# Designing a minibinder for the sarcosine oxidase gamma subunit

The target is a *Jannaschia* protein of the sarcosine oxidase gamma subunit family.

Target sequence: MSEITRVTDLGMITLRGDLATLSGAVEAATGCDAPDTRMMTASGDFRCLWMSPDELLVTCRRDDASELARRLSAALSDGFATVAEVTDARAVFDVSGPHRAAALAKLMPVDFAALAEAEVRRTRLAQVAAACWDEGDRYRVVCFRSVQDYVEAALRNAARGPFPAAFRA

Starting binder: GEWKEYKDYKYMLIRFPYDDDYDYDYDDDDDRRYAHLLTIQRKDGTIVENWNIKDPDEDELEEIVYKILEAIIDFYENQ

Predicted starting complex, target first:
């Protein structure tokens, strides 16, 4: 049975700038290695996600987010970087169960059968922007808070079925 | 796109280029591809369904859309 769970304990910090410079600061603060294009890296509870040629998203425990954002801001303060805690500006959903890939494939133009371990896809979910990545037994989806009700409904509707094997989503 | 009607449902086919800022798998040749989202609602607004159609042959797209519509309608009418 597929299940949609709102994630409320995740802290999130967005960084924009030169990726090598950003990655250096993130590695020093979290232990996460620099991610390759469209990949994520991990260290303990931290994740560092490649979001675009000039953007990283760092996730952590919610309780760690404010201090981590402050440390990253200080480390990058004399450069061309932007650091912002976005914990309350995003909504996060986990999609679990045996049909999780089929449900998401209805909504996102992503070949989940070909999705690499640690791959991050920032693309369209139905009609809005979102990012999706594999957390092992579930996929994690992040979107802007302003569209959270739309995304939640789309995920829950997609998870009900149908999942026709004859038509690739 | 524009809304069309089929039985007690309405639907719209929305076309998006694959070549998003961050999908480099589709940027390295001259072939530009599109993804299509089929959004379907029962006319009374009680059911909303979405169906992403990846890499369709353009001359088969209408047939693919009707096949998906029939599958979705059959699913909801036989619950």
């Amino acid at each position: 049975m597929s299940e949609i769970t709102r994630v409320t304990d995740l802290g999130m910090i967005t960084l924009r700038g030169d990726l090598a410079t950003l990655s250096g600061a993130v590695e020093a603060a979290t232990g996460c290695d620099a991610p390759d294009t469209r990949m994520m890296t991990a260290s303990g509870d931290f994740r560092c996600l490649w979001m675009s040629p000039d953007e990283l998203l760092v996730t952590c425990r919610r309780d760690d987010a404010s201090e981590l954002a402050r440390r990253l801001s200080a480390a990058l303060s004399d450069g061309f970087a932007t650091v912002a805690e976005v914990t309350d500006a995003r909504a996060v959903f986990d999609v679990s169960g045996p049909h999780r890939a089929a449900a998401l494939a209805k909504l996102m133009p992503v070949d989940f059968a070909a999705l690499a371990e640690a791959e991050v896809r920032r693309t369209r979910l139905a009609q809005v922007a979102a990012a999706c990545w594999d957390e092992g037994d579930r996929y994690r989806v992040v979107c802007f808070r302003s569209v959270q009700d739309y995304v939640e409904a789309a995920l829950r509707n997609a998870a009900r079925g149908p999942f026709p094997a004859a038509f690739r989503a | 796109g524009e809304w069309k009607e089929y039985k007690d449902y309405k639907y719209m086919l929305i076309r998006f280029p694959y070549d998003d800022d961050y999908d480099y798998d589709y940027d390295d040749d001259d072939d530009r591809r599109y993804a299509h989202l089929l959004t379907i609602q029962r006319k009374d607004g009680t059911i909303v369904e979405n169906w992403n159609i990846k890499d369709p042959d353009e001359d088969e797209l209408e047939e693919i859309v009707y096949k998906i519509l029939e599958a979705i309608i059959d699913f909801y009418e036989n619950q």

Every structure here, and every verdict on whether a change helps, harms or maintains binding, is computed rather than measured.

## Round 1

Q: The starting binder is our first reference, the design to beat. Its loop residue Tyr24 rests against the target's Trp50 and Pro53. What does Y24F do?

A: It scores level with the reference and is not kept. Phe24 retains both contacts and adds a backbone hydrogen bond to target Arg38, so the hydroxyl seems dispensable.

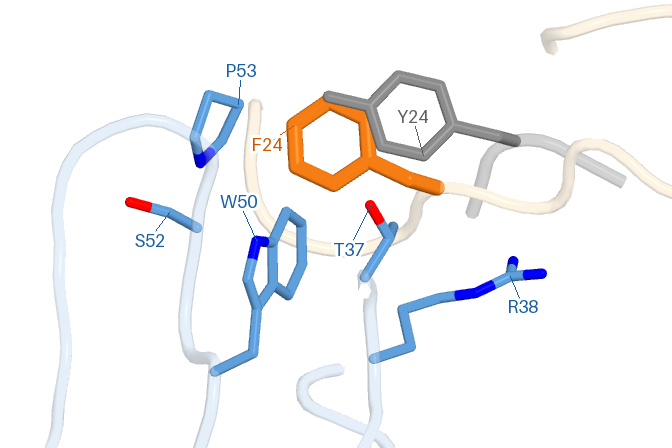
Y24F near target Arg38, Trp50 and Pro53, with the old side chain gray, the new one orange and target residues blue. In every panel, a dashed line is a polar contact in that particular model; the discussion ignores those that don't recur across predictions.

## Round 2

Q: On the binder's strands, Ile14, Asn50 and Lys54 touch target Gln127, Leu107 and Pro109, respectively. How does I14A/N50E/K54E fare?

A: It scores far below the reference, with no reliable placement on the target. Lost bulk and acids beside nonpolar residues may both contribute.

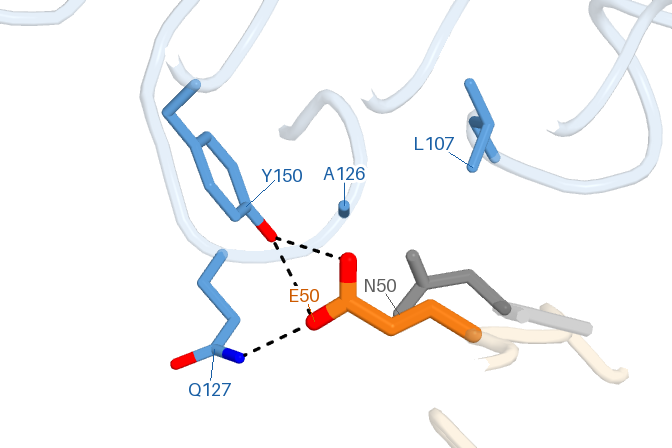
N50E near target Leu107, Ala126, Gln127 and Tyr150.

## Round 3

Q: Glu49, on the binder's fourth strand, forms a salt bridge with target Lys106. What follows from E49Y?

A: The variant falls far below the reference, and its docking becomes uncertain. Tyrosine lacks the negative charge, a likely cause.

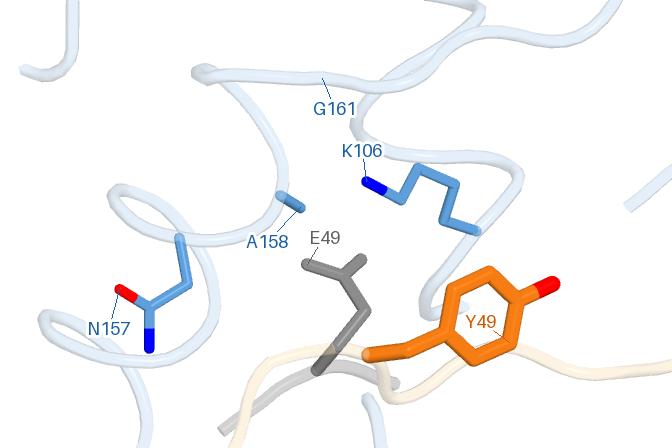
E49Y, overlaid on the earlier pose, near target Lys106 and Asn157.

## Round 4

Q: Further along that strand, Lys54 lies against target Pro109. What about K54M?

A: This scores above the reference and replaces it. Met54 reaches both Pro109 and Val110 of the target, and an uncharged, flexible chain probably suits this nonpolar patch.

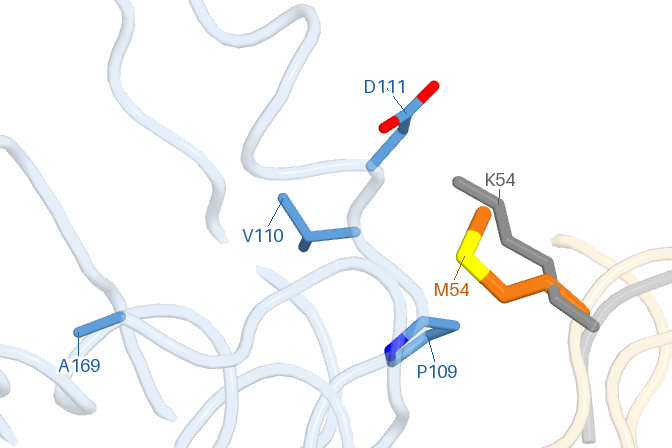
K54M near target Pro109, Val110 and Asp111.

## Round 5

Q: Binder loop residue Asp23 makes a salt bridge with target Arg38. Where does D23N land?

A: About even with the reference, which stays. Asn23 only grazes target Arg38 and Arg121, suggesting that this bridge contributes little.

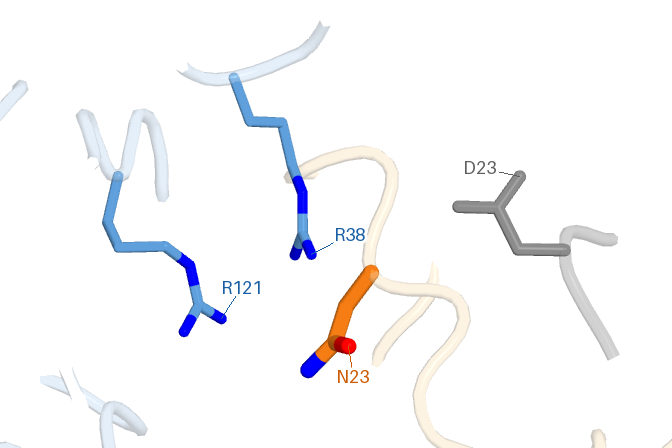
D23N near target Arg38 and Arg121, with the old binder overlaid on the new pose.

## Round 6

Q: Binder strand residue Asn52 hydrogen-bonds to target Lys106, Met108 and Arg124. The binder's helical Phe75 covers target Arg160 through Pro162, and its loop Asp20 brushes target Arg38. What does D20E/N52R/F75Y do?

A: It scores far below the reference, without a dependable pose. Arginine may be too long and positive beside Lys106, but the three effects cannot be separated.

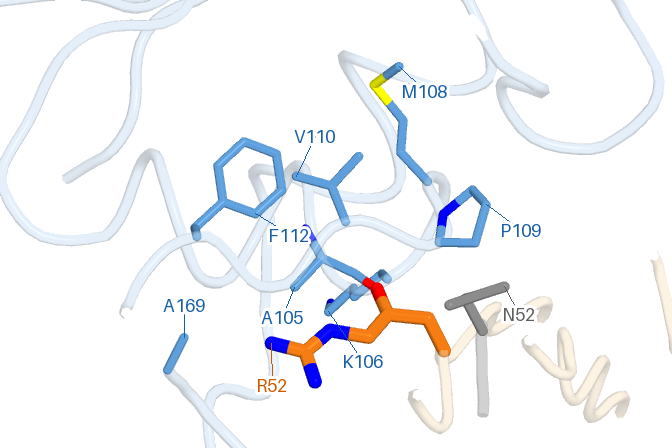
N52R near target Lys106, Met108 and Pro109.

## Round 7

Q: Binder Glu49 pairs with target Lys106. What happens with E49G?

A: The result is far below the reference. Gly49 merely skims target Asn157, and binder Asn52 rearranges its hydrogen bonds. The missing salt bridge is again suspect, and glycine may also loosen the strand.

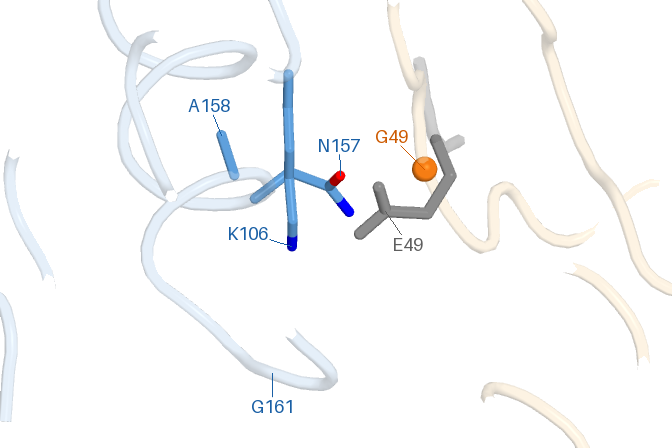
E49G near target Lys106 and Asn157.

## Round 8

Q: Phe16, on the binder's second strand, leans on target Arg124, while binder Glu49 bridges to Lys106. How does F16M/E49F compare?

A: It scores below the reference, and the binder shifts. Met16 still meets Arg124, and Phe49 touches target Lys106, Pro162 and Phe167, but binder Leu37 leaves target Ala126 and Gln127. The new packing apparently cannot replace the charge pair, though F16M may share the blame.

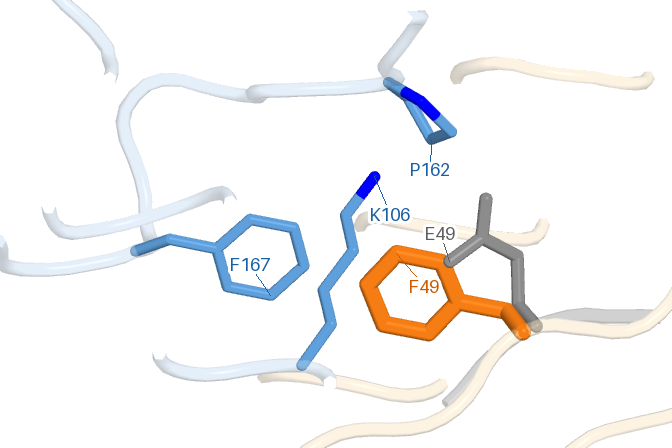
E49F near target Lys106, Pro162 and Phe167, with the old binder overlaid on the new pose.

## Round 9

Q: In the current reference, Tyr24 has no stable target contact, Glu49 pairs with target Lys106, and helical Ala71 hardly reaches target Pro162. What comes of Y24D/E49D/A71M?

A: It scores above the reference, and all three changes carry forward. Asp49 preserves the salt bridge and Met71 settles against Pro162. Binder Ile47 gains contact with target Tyr150, while binder Val48 loses a backbone bond to target Asn157. Fuller packing on Pro162 is a plausible reason, although no change is tested alone.

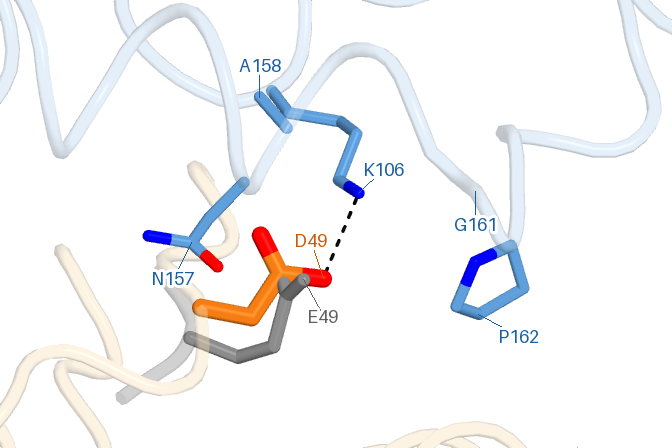
E49D near target Lys106, Asn157 and Pro162.

## Round 10

Q: Binder loop residue Arg42 has no lasting target contact. Binder Asn52 pairs backbones with target Lys106 and hydrogen-bonds to Arg124 and the Met108 backbone. What does R42M/N52I bring?

A: The pair scores above the reference and becomes the new one. Ile52 keeps the backbone pairing and nestles against target Lys106, Leu107 and Met108, while Met42 makes no steady contact. Binder Phe16 gains target Pro109, and binder Val48 gains a backbone bond to target Arg160. Isoleucine, nonpolar and at home in strands, is the likelier contributor, though it is not isolated.

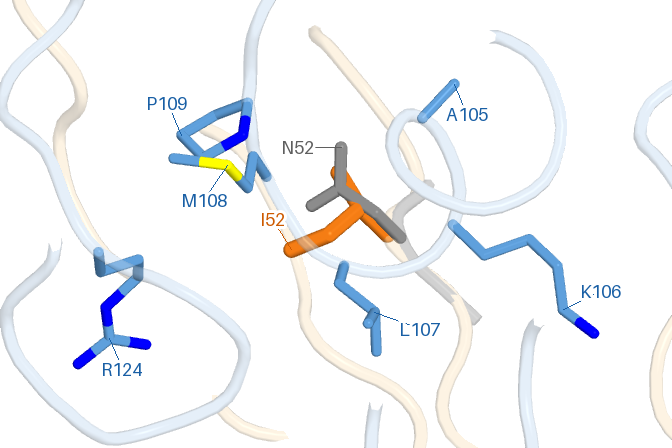
N52I near target Lys106, Leu107, Met108 and Arg124.

## Round 11

Q: Binder Phe16 sits against target Pro109 and Arg124, and binder Ile52 against Lys106 through Met108. How does F16K/I52H turn out?

A: Far below the reference, with a shifted pose. Lys16 finds no stable partner, and His52 pairs backbones with target Ala105 instead of Lys106. Repulsion from Arg124 and a polar ring at a nonpolar site could both matter.

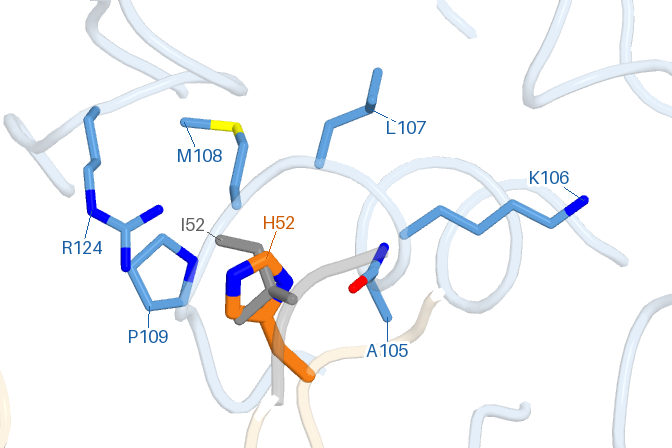
I52H near target Ala105, Lys106, Leu107 and Met108.

## Round 12

Q: Binder Asp49 holds the salt bridge to target Lys106. What is the effect of D49N?

A: It scores below the reference. Asn49 loses the bridge and only brushes target Asn157, while the binder helix rearranges its contacts. Since asparagine is nearly aspartate's size, this is the cleanest evidence that charge matters here.

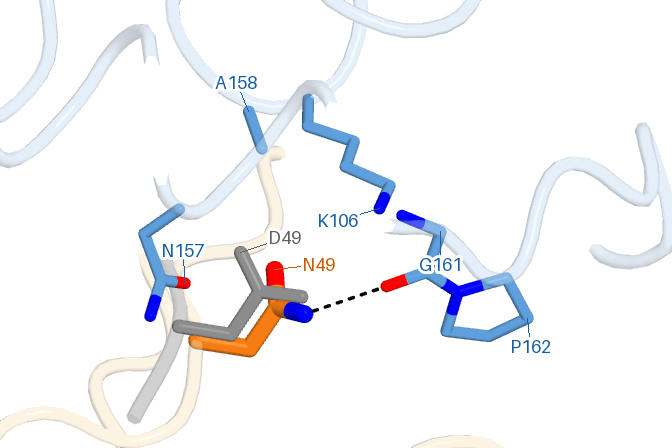
D49N near target Lys106 and Asn157.

## Round 13

Q: Binder loop residue Asp21 lightly touches target Arg38. What about D21G?

A: The two designs score alike, so the reference stands. Gly21 touches Arg38 just as faintly, and this side chain appears to matter little.

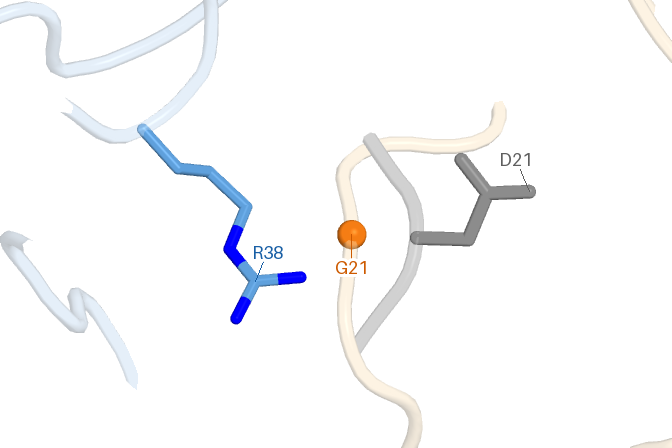
D21G near target Arg38.

## Round 14

Q: Leu37, on the binder's third strand, meets target Ala126 and Gln127, and Ile72, on its helix, meets target Pro162. Where does L37Y/I72K fall?

A: It scores far below the reference. Tyr37 keeps both contacts and adds target Leu107. Lys72 still touches Pro162 but brings a positive charge near target Lys106, and binder Trp51 loses Pro162. Repulsion is a reasonable explanation, though tyrosine's bulk could also hurt.

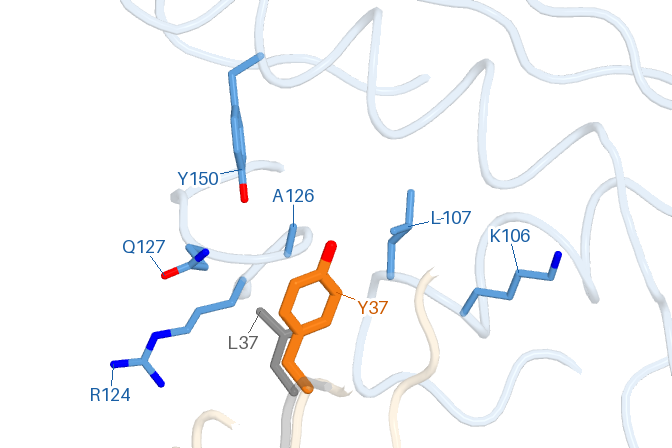
L37Y near target Leu107, Ala126 and Gln127.

## Round 15

Q: Binder Ile47 makes a backbone bond to target Asn157. On the adjoining strand, Trp51 spans target Lys106 and Pro162 through Pro164, and Ile52 lies along target Lys106 through Met108. What does I47V/W51F/I52F do?

A: This set scores below the reference. Val47 loses the bond, and Phe51 gives up Pro162 and Phe163. Phe52 adds target Pro109 as binder Phe16 loses it. Reduced reach at position 51 may be part of the cost.

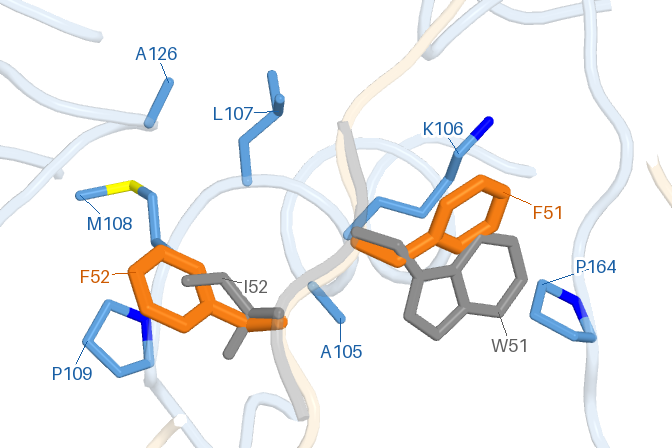
W51F/I52F near target Lys106, Leu107, Pro109 and Pro164.

## Round 16

Q: Binder Asn50 touches target Leu107, binder Met54 covers Pro109 and Val110, and Tyr76 on the binder helix grazes target Arg160. How does N50R/M54L/Y76Q fare?

A: It lands far below the reference. No trustworthy pose emerges, so contacts cannot show which change is responsible.

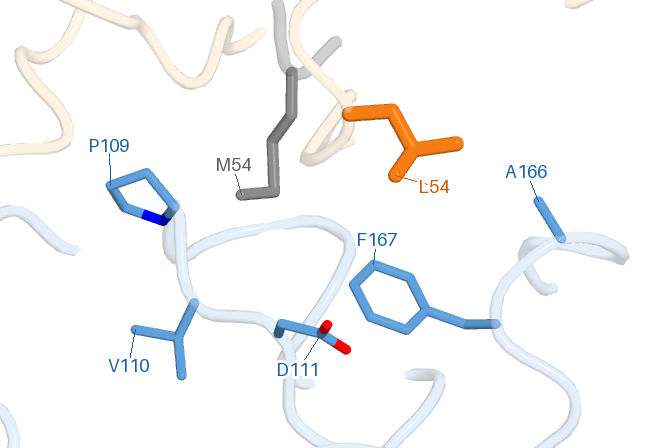
M54L, overlaid on the earlier pose, near target Pro109 and Val110.

## Round 17

Q: Binder Phe16 contacts target Pro109 and Arg124, and binder Ile72 contacts Pro162. What follows from F16L/I72V?

A: It scores below the reference. Val72 still reaches Pro162, but Leu16 keeps only Arg124, and binder Val48 loses its bond to target Arg160. The smaller side chains probably fill the interface less well.

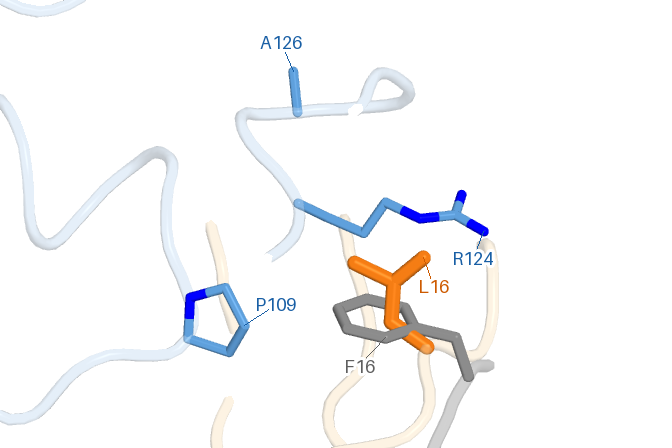
F16L near target Pro109, Arg124 and Ala126.

## What this target wants

The best design comes from round 10. It carries Y24D/R42M/E49D/N52I/K54M/A71M and scores far above the start, with a confidently predicted interface.

Final binder: GEWKEYKDYKYMLIRFPYDDDYDDDYDDDDDRRYAHLLTIQMKDGTIVDNWIIMDPDEDELEEIVYKILEMIIDFYENQ

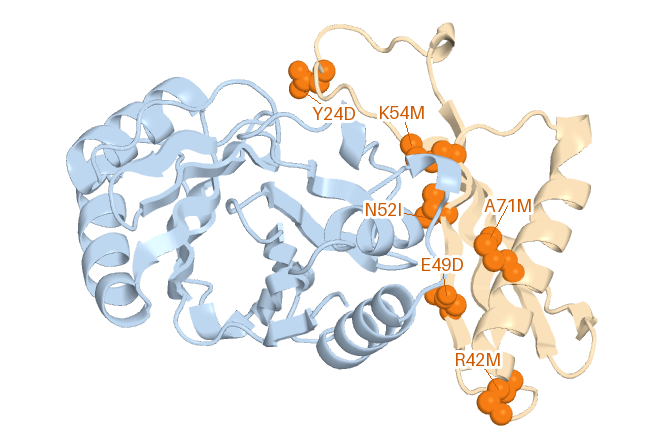
The final complex, with the target pale blue, the binder pale orange and side chains that differ from the start as orange spheres.

The predictions favor a binder whose fourth strand runs along target Lys106 through Val110. On that strand, the best-supported preferences are an acid at position 49, facing Lys106, and methionine over lysine at 54, against Pro109 and Val110. Combined changes also suggest a broad tryptophan at 51 and a nonpolar isoleucine at 52 that keeps the backbone pairing.

Around this strand, the favored design uses hydrophobic packing. Binder Met71, Ile72 and Phe75 gather on target Pro162, binder Phe16 spans Pro109 and Arg124, and binder Ile14 and Leu37 meet Gln127. Single changes at binder loop positions 21, 23 and 24 make little difference.

Above all, the predictions argue against removing the negative charge at binder position 49. Less firmly, because the changes come in groups, they disfavor positive charges near target Lys106 or Arg124, charged residues at binder position 50, and smaller side chains at binder positions 16 and 51.